Tuning a helical minibinder against a VapC toxin

The starting design is a 66-residue minibinder that rests two helices against its target, a VapC family toxin from an Actinomycetes type II toxin-antitoxin system. All structures and binding outcomes here come from computed models of the complex, not from measurements.

Target sequence: MIYLDTSAVVKLLRRETETDALVKHLDAHPDHNLLTSALTTVEATRALTAIGAADVAARAIRRSDHIEIGDSTIPAVSVTATVLDLARTVPPAVLRSLDAIHLATALLAGDDLHHLITYDKRMIAAAEAVGLRTSTPS

Starting binder: MTPEERKELVRRLEPELINAALEFAAKLKASGGEELEEFRKEFRKVLASGDPEVYAAFIEYIRREA

Computed backbone of the complex, before any changes:
């Protein structure tokens, strides 16, 4: 599986400079299912709304358990007690709570996780410190 | 079932499958990790099938074993 945090998912929902590289990267890994958090449905909706793209969010995010991108879907993992328990203790202690939930969700996949895609430098550092591979296609 | 109804069922079951499997794998790991690798192998096969009947059967299996 490949985990995408909110920074990566938003680039798939609304074209940005990095979007073409991100799509090419995902197309190079067709045998890996995509994964995100239910938290992403909240963060992406709010981010898109803030830039006047609420219609994009409404089409892509009709439920909290997946995100629709073209003909594909990204399943969104629930923020369960298991995820929250892991998020409380995932290093580093200074990691923002929402980023800790993303990292904990990715760690929950264990050996099924191939790598994490993020554009947040703090998330890159935190993920690599706990042994997850990261990619930032640009 | 129409092809569109089948596609919609996969969309609904895939998140449930992944959520159930990740929670169950976490429980197996917390219990000392016995059967964890075998479970993950079966989960990967089920997910790769793209088949809503296989998804539903595996979800039911997880619920029985939990």

The binder's first helix crosses the target's strands, with E14, P15 and I18 around target P75, and N19 beside target V77 and S78. Further along, binder L22 meets target L108 and A109, while binder E23 hydrogen bonds to target T80 and T82. From the second helix, R40 and R44 reach an acidic target loop containing D111 and D112, and F43 and L47 touch target M1 and N33, respectively.

The first binder mutant, E to D at position 14, is predicted to destabilize the complex severely. E14 lies against target P75, whereas the mutant has no reliable placement on the target. Aspartate keeps the charge but is shorter and less comfortable in a helix, so either reach or helix stability could be responsible.

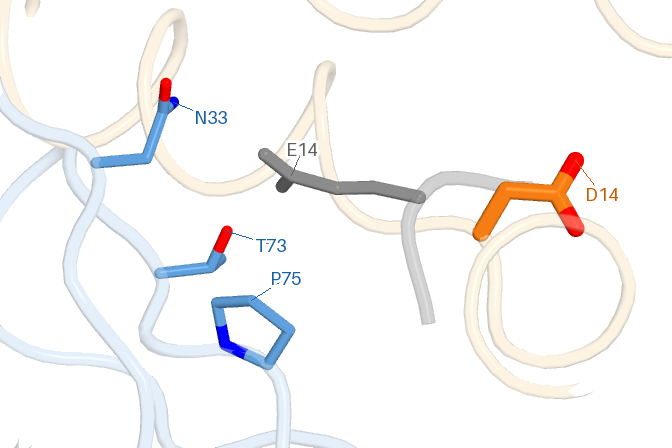
E to D at position 14, overlaid on the earlier pose, with the old side chain gray, the new one orange and target N33, T73 and P75 blue. Each close-up shows one of several predicted models, with close polar atoms joined by dashes; the description keeps to bonds found in a majority of the models.

Changing R to H at position 40 is expected to reduce affinity sharply. The arginine forms salt bridges with target D111 and D112, and with histidine the binding mode becomes uncertain. A shorter, mostly neutral side chain probably cannot serve this acidic loop.

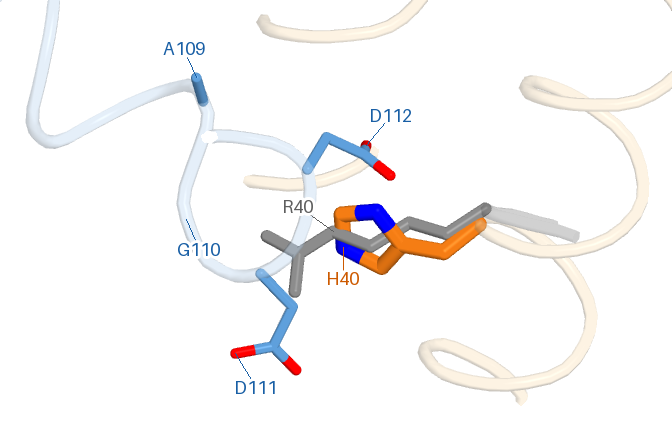
R to H at position 40, beside target G110, D111 and D112.

With L to V at position 22, the prediction is a greatly destabilized complex. Leucine nestles against target L108 and A109, but the valine mutant does not dock convincingly. Valine is also hydrophobic, so its shorter, beta-branched shape is the likely problem.

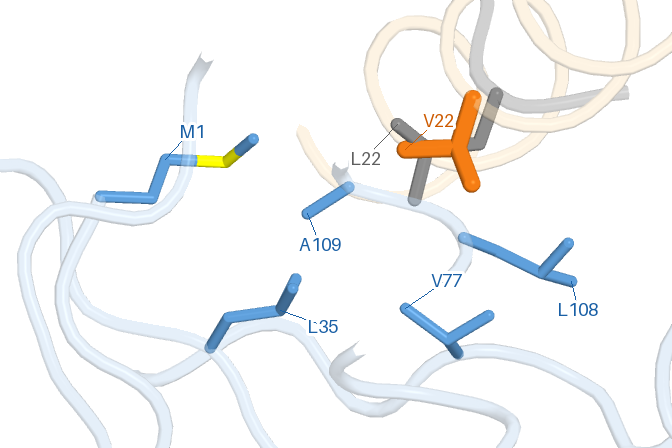
L to V at position 22, facing target V77, L108 and A109.

L to M at position 22 is expected to reduce affinity, though less drastically. Methionine retains target L108 and A109 and also reaches V77. However, binder N19 loses its hydrogen bond to the target S78 backbone, and binder F43 leaves target M1. The longer chain may shift how the helices sit.

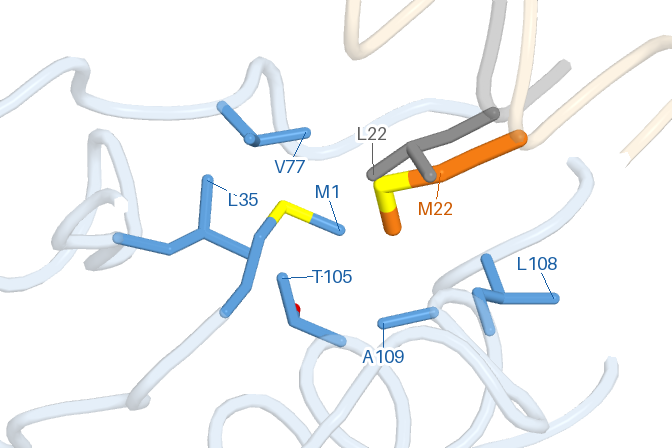
L to M at position 22, among target V77, T105, L108 and A109.

P to L at position 15 leaves predicted affinity essentially unchanged. Both residues touch target D65 and P75, so the site appears to accept either shape. Binder R11 picks up target D65 and H66, while binder E14 loses target P75, suggesting that this last contact alone does not explain the earlier aspartate result. Proline stays.

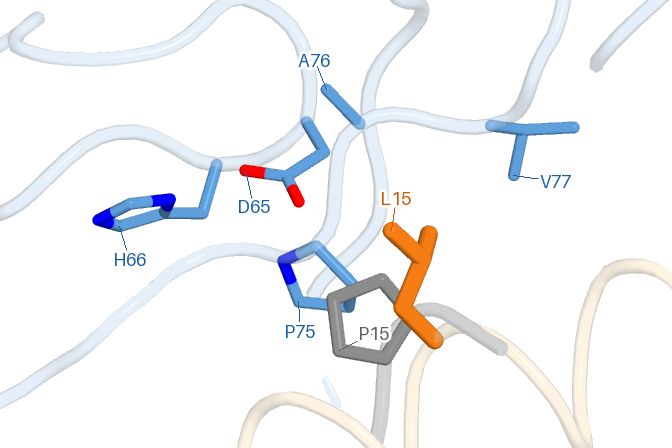
P to L at position 15, near target D65, H66 and P75.

Next, R to Y at position 44 is predicted to destabilize the complex strongly. Arginine pairs with target D112, and the tyrosine mutant cannot be placed with confidence. A bulky, uncharged ring may be a poor match for this spot on the loop.

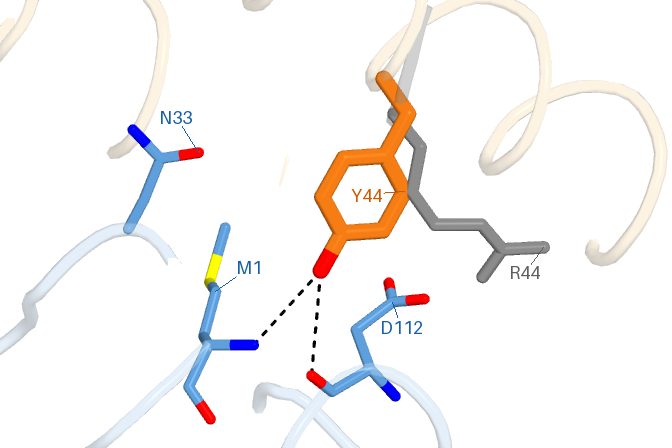
R to Y at position 44, with target M1, N33 and D112.

Combining E to D at position 14 with N to V at position 19 is expected to reduce affinity greatly. No dependable binding mode emerges. Valine cannot make the hydrogen bonds that N19 offers target S78, but D14 is already very damaging alone, so little can be concluded about valine.

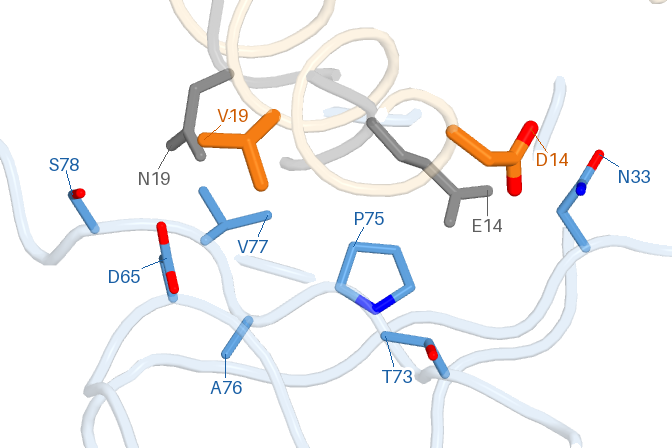
E to D at position 14 and N to V at position 19, along target P75, V77 and S78.

For E to A at position 23, the model predicts a destabilized complex. Glutamate hydrogen bonds to target T80 and T82, while alanine makes no lasting contact, and binder I18 also slips off target L35. The threonines seem to need a polar partner long enough to reach them.

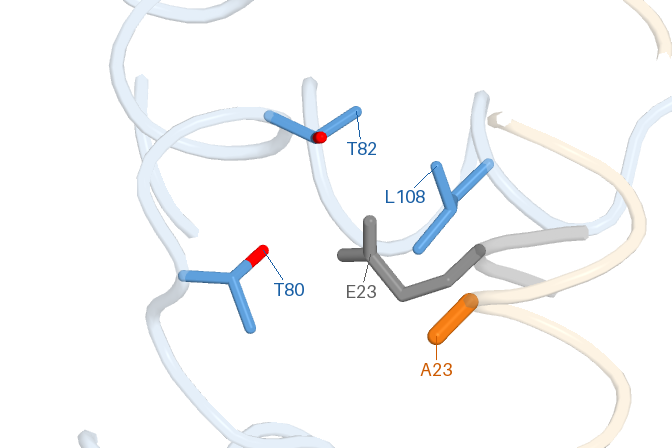
E to A at position 23, opposite target T80, T82 and L108.

A mutant carrying L to D at position 22 and R to D at position 40 is predicted to destabilize the complex badly. Its position on the target is unresolved. One mutation puts a charge where leucine met hydrophobic target L108, and the other aims an acid at target D111 and D112. Both are plausible liabilities, but their effects cannot be separated.

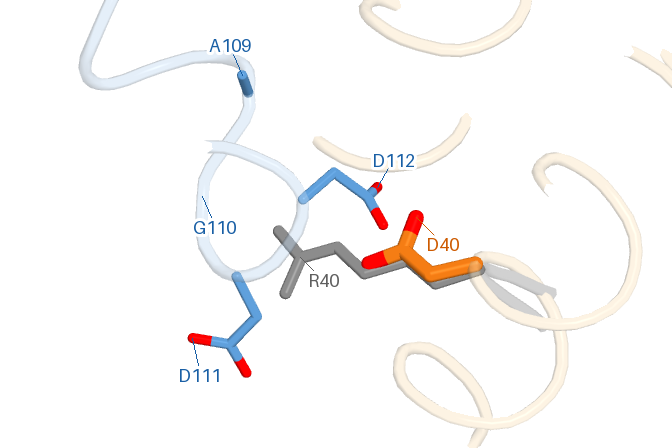
R to D at position 40, overlaid on the earlier pose beside target D111 and D112.

A to M at position 25 is expected to enhance affinity. This first-helix alanine has no consistent target contact, and methionine only grazes target A109 and D112. Meanwhile, binder R40 gains a hydrogen bond to the target D111 backbone, and binder R11 meets target H66, so the benefit may be indirect. This mutant becomes the best design so far, and subsequent mutants inherit M25.

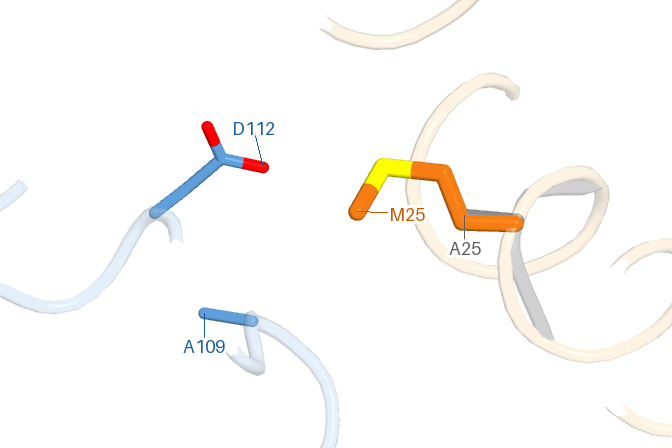
A to M at position 25, near target A109 and D112.

On that background, E to R at position 23 is predicted to destabilize the complex heavily. Arginine still touches target T80, but the hydrogen bonds to T80 and T82 disappear, as does binder R40's bond to the target D111 backbone. Together with the alanine result, this suggests a need for a hydrogen bond acceptor, which arginine's side chain does not supply.

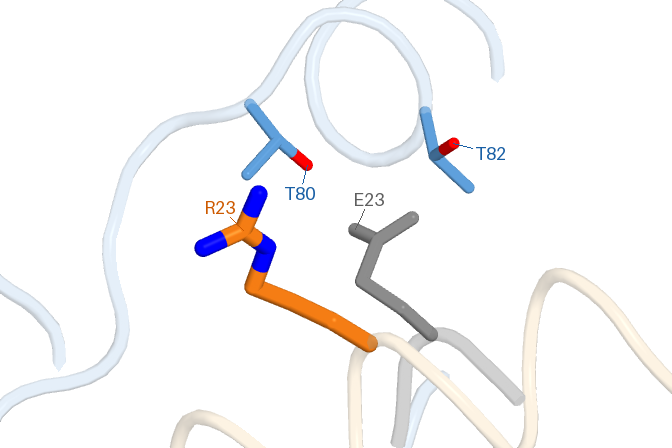
E to R at position 23, facing target T80 and T82.

Swapping N to Q at position 19 is predicted to stabilize the complex. Glutamine keeps target V77, gives up the hydrogen bond to the S78 backbone and extends to T80. Binder I18 gains target M1 and V77, although binder E23 loses its hydrogen bond to target T82. Broader packing apparently outweighs the lost bonds, and Q19 joins M25 in the best design so far.

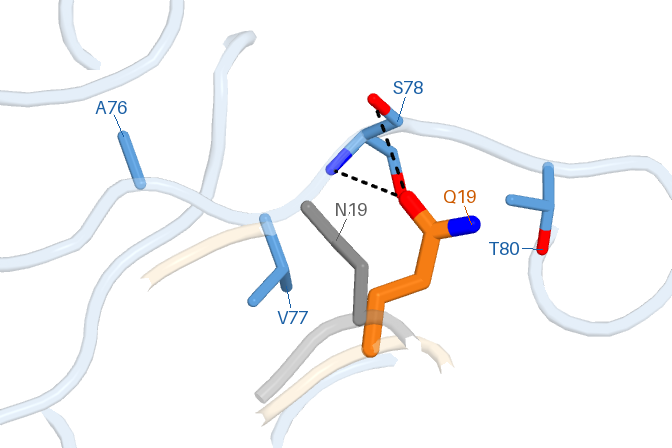
N to Q at position 19, alongside target V77, S78 and T80.

Together, L to Q at position 22 and E to D at position 23 are expected to reduce affinity steeply. The model finds no trustworthy arrangement. Glutamine brings a polar group to the patch at target L108 and A109, and aspartate may fall short of target T80. Either or both could account for the loss.

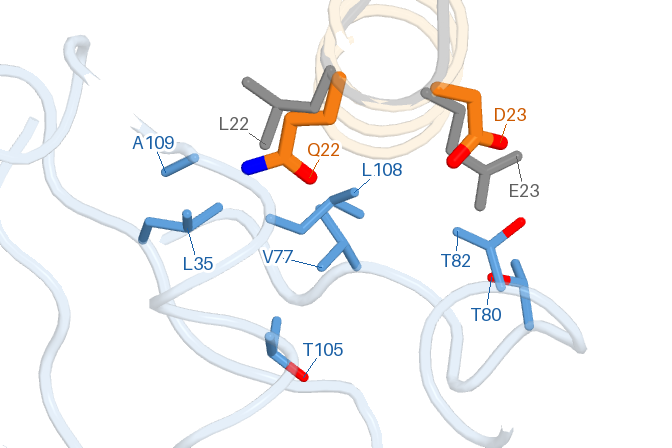
L to Q at position 22 and E to D at position 23, overlaid on the earlier pose near target T80, T82, L108 and A109.

Predicted stability holds steady with R to H at position 44. A hydrogen bond to target D112 replaces the salt bridge. A full positive charge therefore seems dispensable here, and tyrosine's earlier trouble may lie in its size or geometry. The best design so far keeps R44.

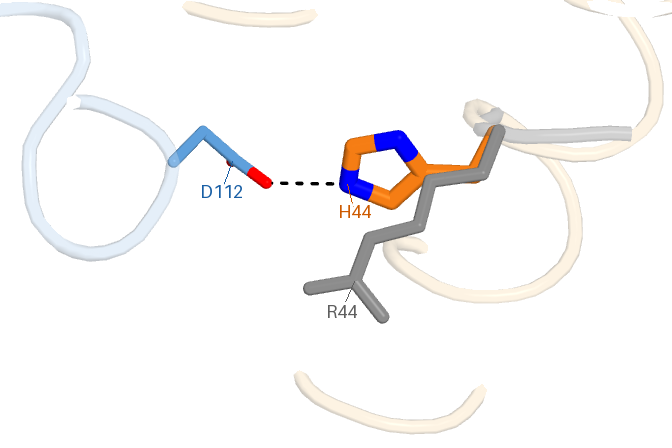
R to H at position 44, next to target D112.

Pairing R to K at position 11 with E to G at position 35 is expected to enhance affinity. Like arginine in this background, lysine touches target H66 and T73 and forms a salt bridge with E68, but it also fits snugly against E68. Position 35, in a binder loop, has no persistent target contact either way. Binder R40 trades its backbone hydrogen bond at target D111 for a salt bridge, and binder E23 reaches target L108. Neither mutation can be credited alone, and both are carried forward.

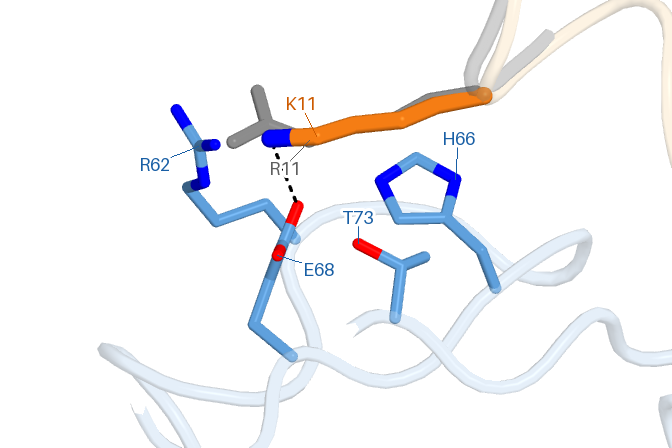
R to K at position 11, among target R62, H66, E68 and T73.

R to K at position 40 is predicted to destabilize the complex. Arginine engages both target D111 and D112, whereas lysine holds only D111. Since the charge is conserved, the difference probably comes from arginine's broad guanidinium group, which can span neighboring carboxylates. R40 is retained.

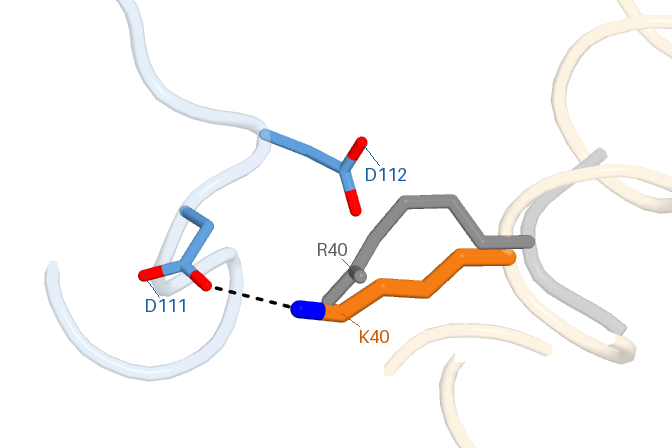
R to K at position 40, beside target D111 and D112.

Reduced affinity is expected from F to A at position 43. The phenylalanine ring rests on target M1, which alanine does not reach. Binder L47 also leaves target N33, and binder R40 loses its salt bridge to target D111, suggesting that the ring helps seat the whole second helix. F43 stays.

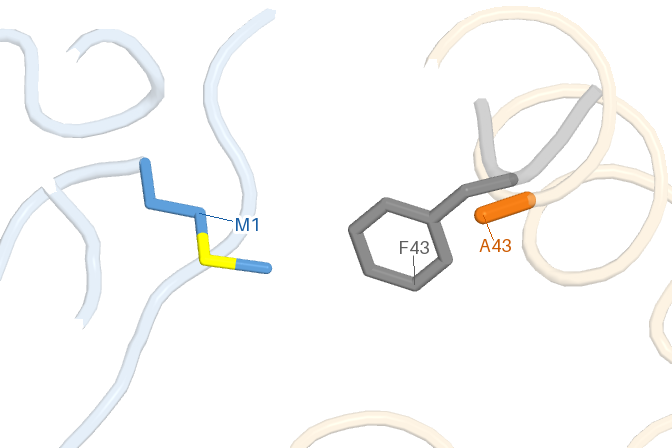
F to A at position 43, near target M1.

The best design overall carries K11, Q19, M25 and G35. Its interface is modelled with confidence, and the mutations together are predicted to stabilize the complex greatly relative to the start.

Final binder: MTPEERKELVKRLEPELIQAALEFMAKLKASGGEGLEEFRKEFRKVLASGDPEVYAAFIEYIRREA

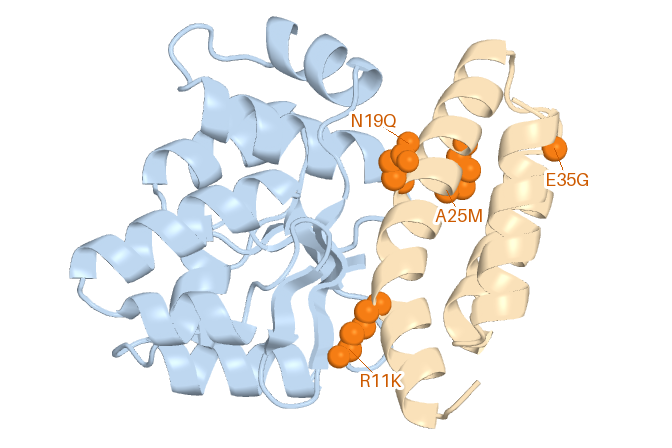
The whole final complex, with the target pale blue, the binder pale orange and side chains that differ from the start as orange spheres.

For this target, the predictions favor a hydrophobic center flanked by well-matched polar groups. On the binder's first helix, I18 covers target M1, L35, P75 and V77, although it is never varied. Leucine is preferred at 22 against target L108 and A109, glutamine at 19 across target V77 and T80, and glutamate at both 14 and 23, the latter as a partner for the target threonines. Methionine helps at 25, and K11 and G35 are favored as a pair. On the second helix, the models prefer arginine at 40 for the acidic loop and a large hydrophobic residue, here phenylalanine, at 43. There is some freedom at 15, which accepts proline or leucine, and at 44, where arginine or histidine can engage target D112.

The predictions argue against shortening E14, reshaping L22, removing or reversing the charge at 23, replacing R40, trimming F43 or putting tyrosine at 44. Even conservative swaps can cost predicted affinity, so each side chain should match its site in length and shape as well as in charge and polarity.